The target is a recombinase domain-containing protein from Morganellaceae.

Target sequence: MLAGKADIPPYTYNESAVVSVVNLVLSEGIDNERIIAERINEAGYQTKGAKAWDKHIYSAWKRHKSITGALN

Starting nanobody, numbered sequentially along the chain: QVQLQESGGGLVQAGGSLRLSCAASGSSVSTNPVTWYRQAPGKQREWVATMFDNGRILYASSVEGRFTLSRDNAKNTVYLQMNSLKPEDTAVYYCNLQEGLNRYWGQGTQVTVSS

Every structure and outcome here is a computed prediction, with nothing measured in a laboratory.

Problem: What do the substitutions P33S in the binder's CDR1 loop and F52L in its CDR2 loop do?

Solution: The variant is predicted to bind worse, so the starting sequence remains the working design. Binder Pro33 rests on the target's helical Ser16, Ala17 and Ser20, and binder Phe52 lies against target Val21 and Tyr45. Smaller side chains may loosen this fit, but the variant cannot be placed reliably, so its contacts are unknown.

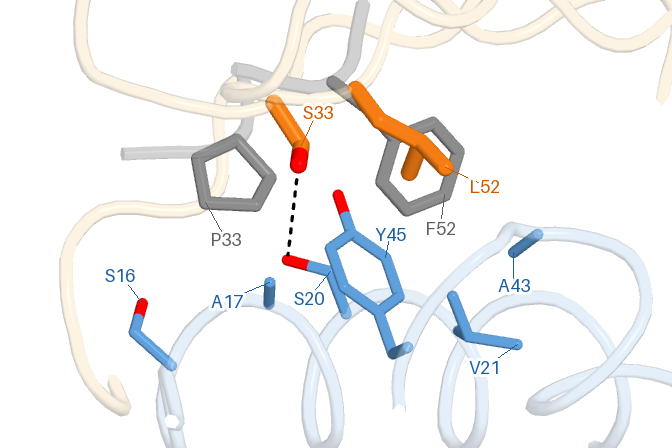
P33S and F52L near target Ser16, Ser20, Val21 and Tyr45, with old side chains gray, new ones orange and target residues blue. Only one of the repeated predictions is pictured each time, with dashes for its possible hydrogen bonds; the text follows the consensus of the predictions, so the two can differ.

Problem: How does the binder fare with P33V and, in CDR3, L101M?

Solution: Predicted binding is about the same, and neither substitution is kept. Binder Pro33 meets the target helix, while binder Leu101 touches target Glu15. Both replacements are nonpolar, which may explain the tolerance, though their positioning is uncertain.

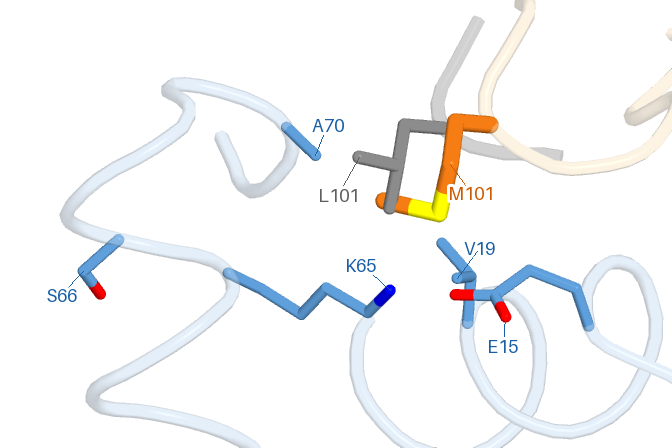
L101M beside target Glu15, Val19, Lys65 and Ala70.

Problem: What follows from combining N32Q in CDR1, R56D in CDR2 and Q98Y in CDR3?

Solution: This combination is predicted to bind worse and is dropped. In the working design, binder Asn32 and the backbone of binder Gln98 hydrogen-bond to target Ser16, while binder Arg56 bonds to the backbone of target Glu42. Changes of length, charge and bulk could disturb these bonds, but there is no dependable structure to check.

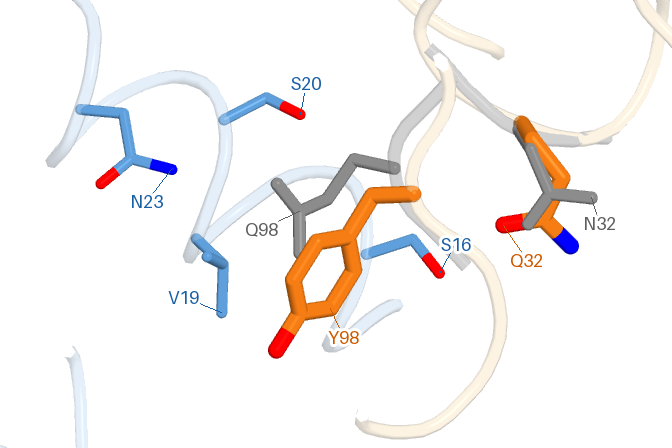
Q98Y and N32Q overlaid on the earlier pose, with target Ser16, Val19, Ser20 and Asn23.

Problem: What is the effect of D53P in CDR2 with G100N in CDR3?

Solution: The pair is predicted to bind better and enters the working design. Binder Asp53 hydrogen-bonds to target Asn14 and Tyr45, which proline only grazes. Binder Asn100 keeps glycine's backbone bond to target Ser16. Elsewhere, binder Thr31 gains a backbone bond to target Asn14, and binder Gln98 trades its backbone bond to target Ser16 for contact with Ser20. Adding proline and removing glycine may stiffen the loops enough to offset the lost bonds.

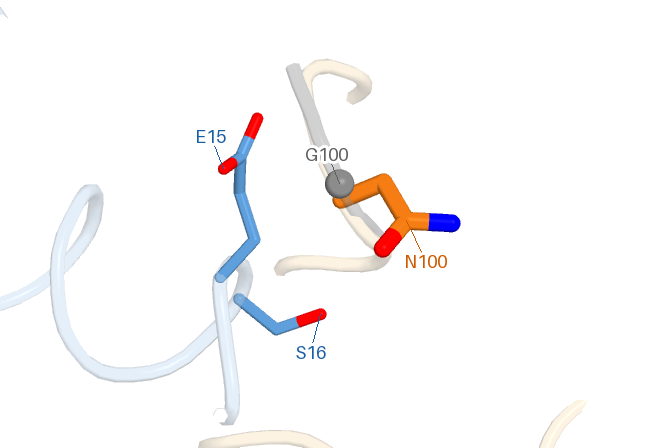
G100N beside target Glu15 and Ser16.

Problem: Where do P33Q and F52I take the design?

Solution: They are predicted to make it bind far worse, and both are discarded. Binder Pro33 fits against target Ser16, Ala17 and Ser20, where a long glutamine may lack room. Branched isoleucine may also cover target Val21 and Tyr45 less well than binder Phe52. Both ideas are conjecture, since the variant has no trustworthy placement.

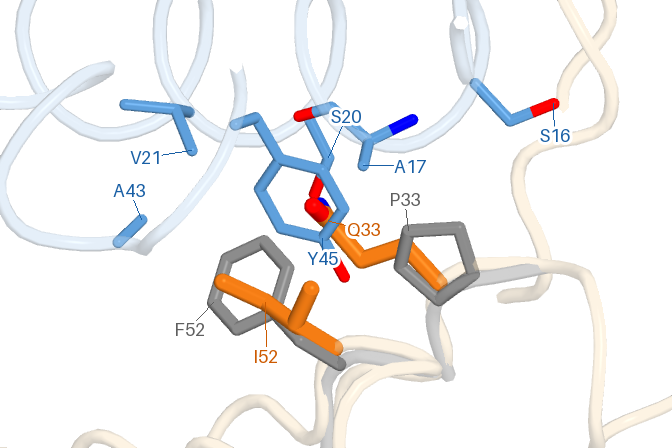
P33Q and F52I overlaid on the earlier pose, with target Ala17, Ser20, Val21 and Tyr45.

Problem: What happens when CDR2 takes F52Y, P53Y and L58K together?

Solution: Predicted binding is far worse, so the working design stands. Its Phe52 contacts target Val21 and Tyr45, its Pro53 brushes target Asn14 and Tyr45, and its Leu58 now just reaches target Leu24. The new contacts are unresolved. Added polarity near nonpolar surfaces, or the loss of proline's rigidity, could be responsible.

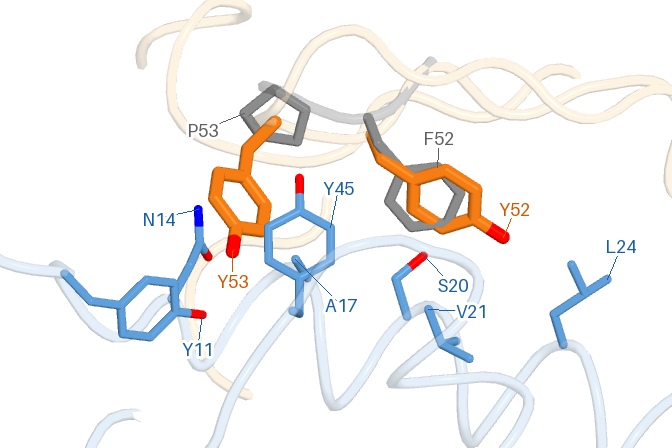
F52Y and P53Y overlaid on the earlier pose, with target Asn14, Val21 and Tyr45.

Problem: How do T31V in CDR1 and L101Y in CDR3 compare with the working design?

Solution: This variant is predicted to bind better, and both substitutions carry forward. Binder Leu101 at this stage leans on target Ala70. Tyrosine instead hydrogen-bonds to target Glu15 and lies against Glu15, Val19 and Lys65. Binder Val31 preserves the backbone bond to target Asn14. Tyrosine's broad ring and polar tip plausibly help, although this round does not separate the two changes.

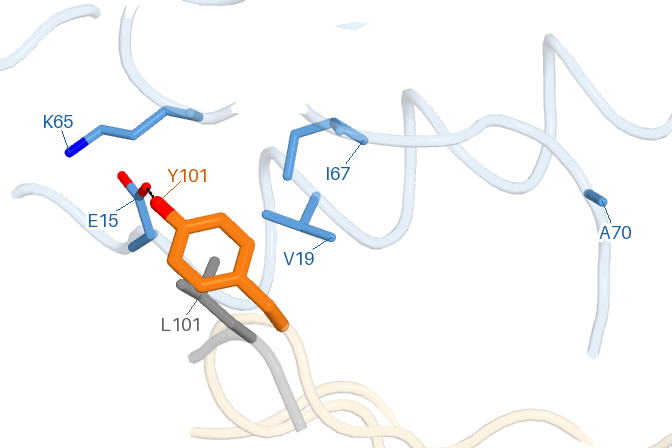
L101Y among target Glu15, Val19, Lys65 and Ala70.

Problem: What comes of pairing F52L with Q98F?

Solution: The result is predicted to bind far worse and is set aside. Binder Gln98 now touches target Val19 and Ser20 and hydrogen-bonds to Asn23, whereas phenylalanine's side chain has no polar group. Binder position 52 also gives up its ring against target Val21 and Tyr45. Without a reliable new pose, either could matter.

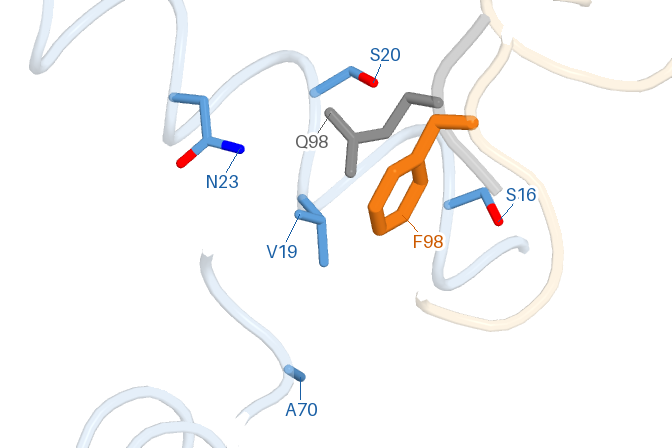
Q98F near target Ser16, Val19, Ser20 and Asn23.

Problem: And if Q98F comes with P33S instead?

Solution: Again the variant is predicted to bind far worse, and it is not kept. Binder Pro33 and Gln98 both contact the target helix around Ser20, so replacing both may unsettle that patch. No clear arrangement emerges for the new side chains.

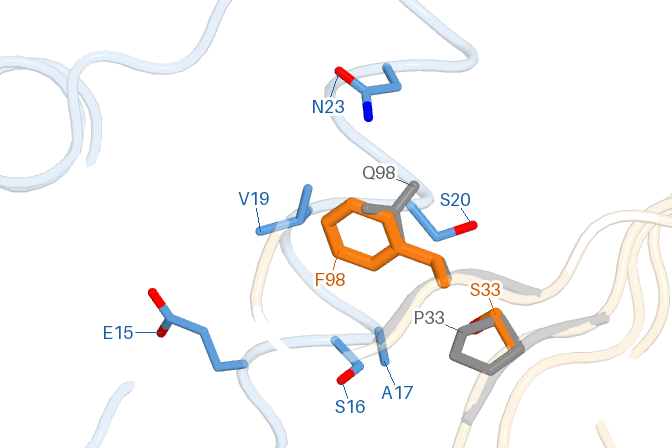
Q98F and P33S overlaid on the earlier pose, with target Ser16, Val19, Ser20 and Asn23.

Problem: What do P33S, L58F and Y101L do as a set?

Solution: The set is predicted to bind far worse and is rejected. Binder Ser33 hydrogen-bonds to target Ser20, binder Phe58 meets target Glu42 and Ala43 rather than Leu24, and binder Leu101 touches target Ala70 in place of tyrosine's wider contacts. Despite some extra CDR2 packing, binder Val31 and Asn32 lose their bonds to target Asn14 and Ser16, and binder Gln98 leaves target Val19. These losses at unchanged positions suggest that the interface shifts unfavorably.

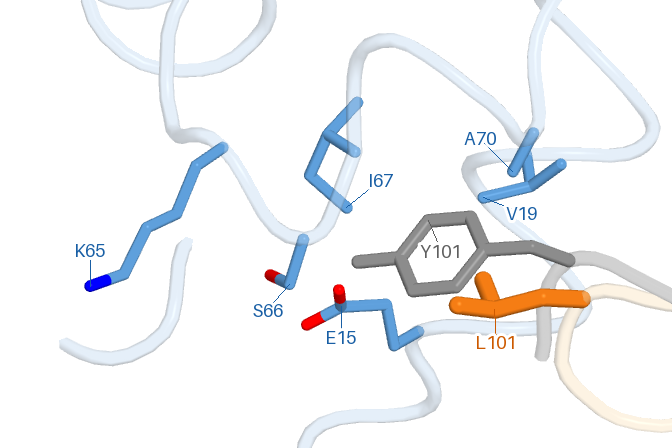
Y101L with target Glu15, Val19, Lys65 and Ala70.

Problem: How does the design respond to T50R and L58I in CDR2, plus N100D?

Solution: It is predicted to bind far worse, so none is adopted. Binder Thr50 and Leu58 only skim target Ser20 and Leu24, respectively, and binder Asn100 bonds through its backbone to target Ser16. Arginine might crowd the helix, and aspartate might repel target Glu15, but the variant's geometry is too uncertain to tell.

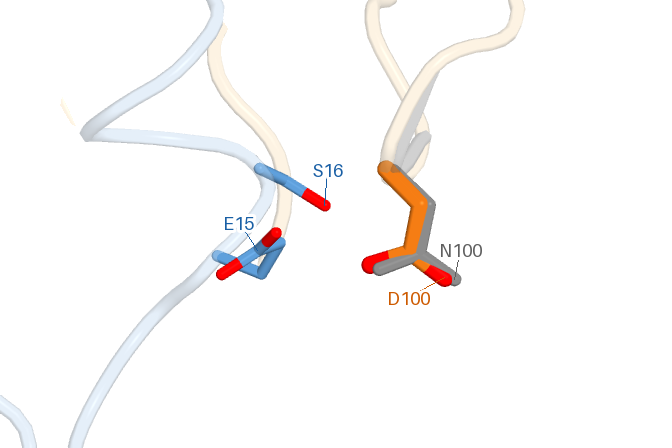
N100D overlaid on the earlier pose, with target Glu15 and Ser16.

Problem: What results from T50L, F52L and Y101L?

Solution: Predicted binding is better, and all three join the working design. Where binder Thr50 grazes target Ser20, leucine settles against target Leu24. Binder Leu52 keeps phenylalanine's contacts with target Val21 and Tyr45 and adds Ala17. Binder Leu101 returns to target Ala70, giving up the bond to Glu15, while binder Gln98 loses target Ser20 and Asn23. Better nonpolar packing by CDR2 may outweigh these losses. F52L and Y101L both appear in earlier setbacks, so a group's outcome need not apply to each member.

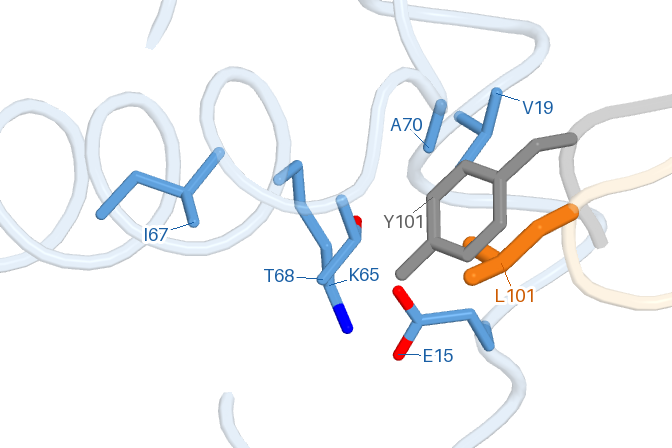
Y101L near target Glu15, Lys65, Ile67 and Ala70.

Problem: On this background, what do P33S and Q98F do?

Solution: The variant is predicted to bind far worse, leaving the working design unchanged. Binder Gln98 now makes a backbone bond to target Ser16 and touches Ser16 and Val19, next to the patch under binder Pro33. No credible pose shows the replacements. Every aromatic tried at binder position 98 has accompanied a decline, hinting at a poor fit.

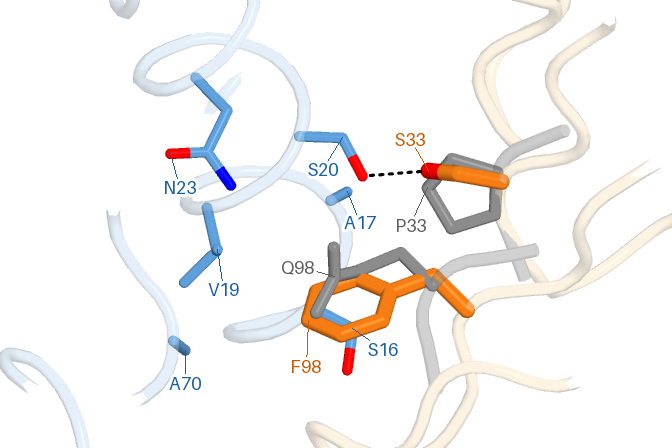
Q98F and P33S beside target Ser16, Ala17, Val19 and Ser20.

Problem: What if P33S is paired with L58F?

Solution: This pair is predicted to bind better and is retained. Binder Ser33 replaces proline's packing with hydrogen bonds to target Ser20 and the backbone of Ser16. Binder Phe58 rests on target Leu24, which leucine hardly reaches, and binder Pro53 gains contact with target Ala17. The sequence differs from the rejected P33S, L58F and Y101L variant only by binder Leu50 and Leu52, so those leucines appear to set up the fit.

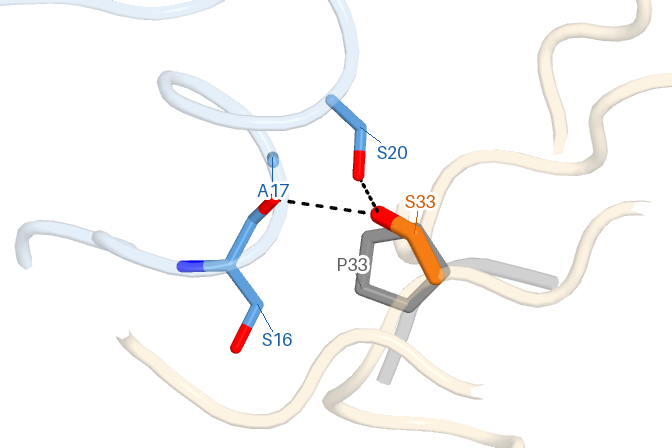
P33S with target Ser16, Ala17 and Ser20.

Problem: How do Q98F and N102K, both in CDR3, affect the binder?

Solution: It is predicted to bind far worse, and the pair is dropped. Binder Phe98 still touches target Ser16 and Val19 but lacks glutamine's backbone bond to Ser16. Binder Leu101 picks up contacts there, yet binder Asn32 and Ser33 lose their bonds to target Ser16, and binder Leu52 leaves target Ala17. Binder position 102 makes no lasting contact either way, making phenylalanine the likelier cause.

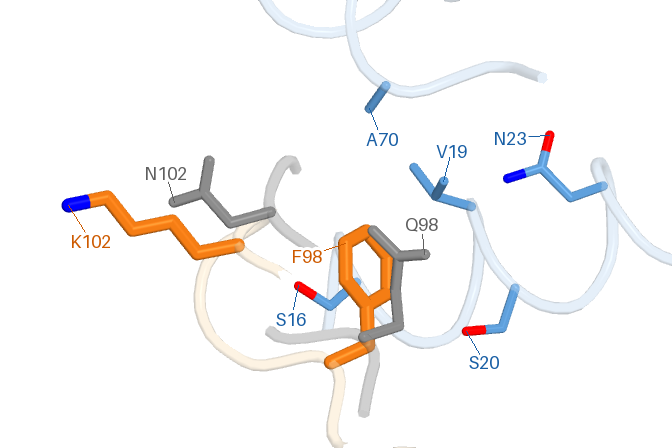
Q98F and N102K with target Ser16, Val19, Ser20 and Asn23.

Problem: What is the outcome of F58G with L101D?

Solution: Predicted binding is far worse, and neither carries forward. Glycine removes binder Phe58's contact with target Leu24, and binder Arg56 loses its bond to the backbone of target Glu42. Binder Leu101 lies against target Glu15, Lys65 and Ala70. Aspartate keeps Ala70 and forms a salt bridge with Lys65, but sits close to the negative Glu15. Repulsion and lost packing probably outweigh the bridge.

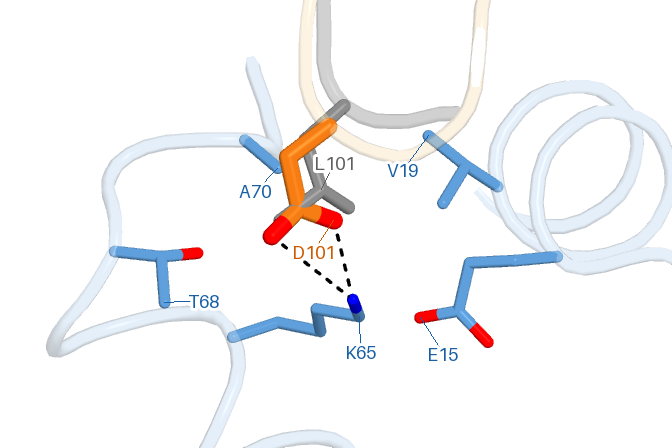
L101D among target Glu15, Lys65 and Ala70.

Problem: What do L50F in CDR2 and E99D in CDR3 bring?

Solution: The variant is predicted to bind far worse, so the working design stays. Binder Leu50 fits against target Ser20 and Leu24, while binder Glu99 only brushes target Ser16. A rigid ring may be too large for leucine's space, though the uncertain pose leaves that unconfirmed.

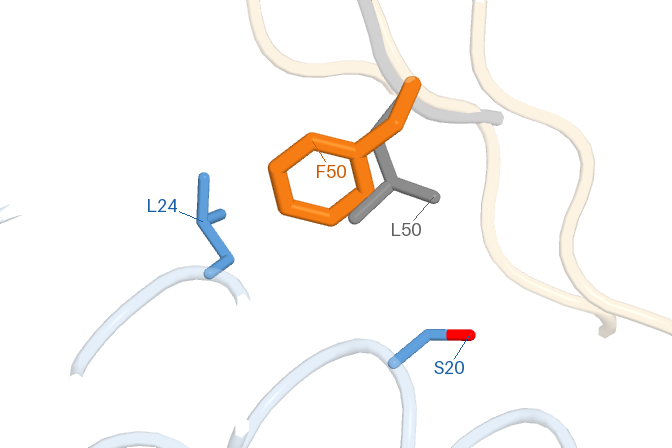
L50F overlaid on the earlier pose, with target Ser20 and Leu24.

Problem: How does the binder do with S33E and N100D?

Solution: With these it is predicted to bind far worse, and both are discarded. Glutamate may be too long for the spot where binder Ser33 bonds to target Ser16 and Ser20. Binder Asn100 touches target Glu15, so aspartate could bring like charges together. Neither explanation can be checked against a settled structure.

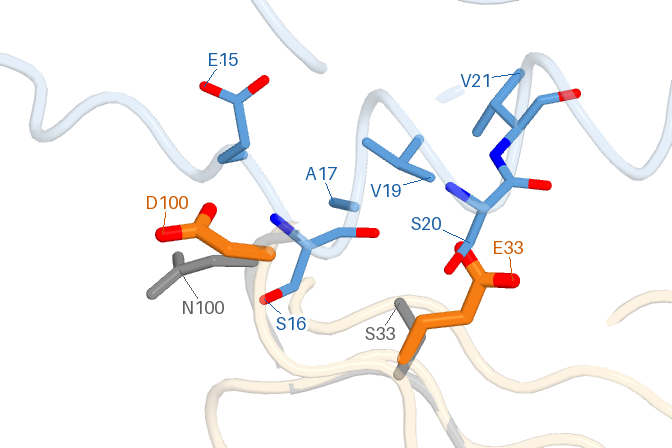
S33E and N100D overlaid on the earlier pose, with target Glu15, Ser16 and Ser20.

Problem: What happens with S28T and V31E in CDR1, together with N102K?

Solution: The variant is predicted to bind better and becomes the working design. Binder Glu31 keeps valine's backbone bond to target Asn14, and binder positions 28 and 102 make no persistent target contact before or after. The contacts do not explain the gain.

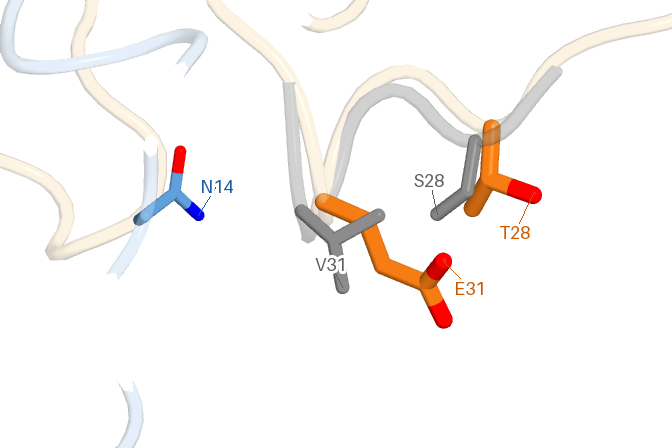
V31E and S28T with target Asn14.

This design is the best overall, with a confidently modelled interface, and is predicted to bind far better than the start. It carries S28T, T31E, P33S, T50L, F52L, D53P, L58F, G100N and N102K.

Final sequence: QVQLQESGGGLVQAGGSLRLSCAASGSTVSENSVTWYRQAPGKQREWVALMLPNGRIFYASSVEGRFTLSRDNAKNTVYLQMNSLKPEDTAVYYCNLQENLKRYWGQGTQVTVSS

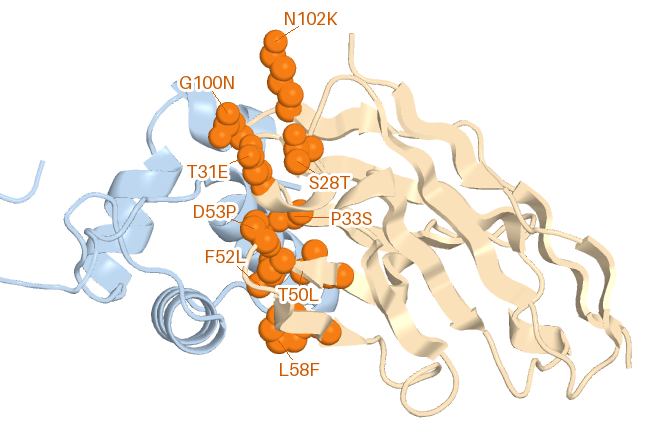
The whole final complex, with the target pale blue, the binder pale orange and side chains that differ from the start as orange spheres.

The predictions favor a binder that surrounds target Ser16 with hydrogen bonds, from binder Asn32, a small Ser33 and the backbones of Gln98 and Asn100. They also favor nonpolar cover for target Ala17, Val21, Leu24 and Tyr45, supplied by binder Leu50, Leu52, Pro53, Phe58 and framework Trp47. Binder Ser33 and Phe58 are favored as a pair only once those two leucines are present.

Around this core, binder Asn54 and Arg56 provide polar groups for target Glu42, Ala43 and Tyr45, and binder Arg103 bonds to target Ala70 and Asn72. Binder position 101 suits a sizeable uncharged residue, such as leucine or tyrosine, while position 31 bonds through its backbone and accepts varied side chains.

The changes to avoid are inferred from combined substitutions. In the binder, the predictions disfavor aromatics at 98, acids at 100 or 101 near target Glu15, long polar residues at 33, arginine or phenylalanine at 50, and loss of the side chain at 58.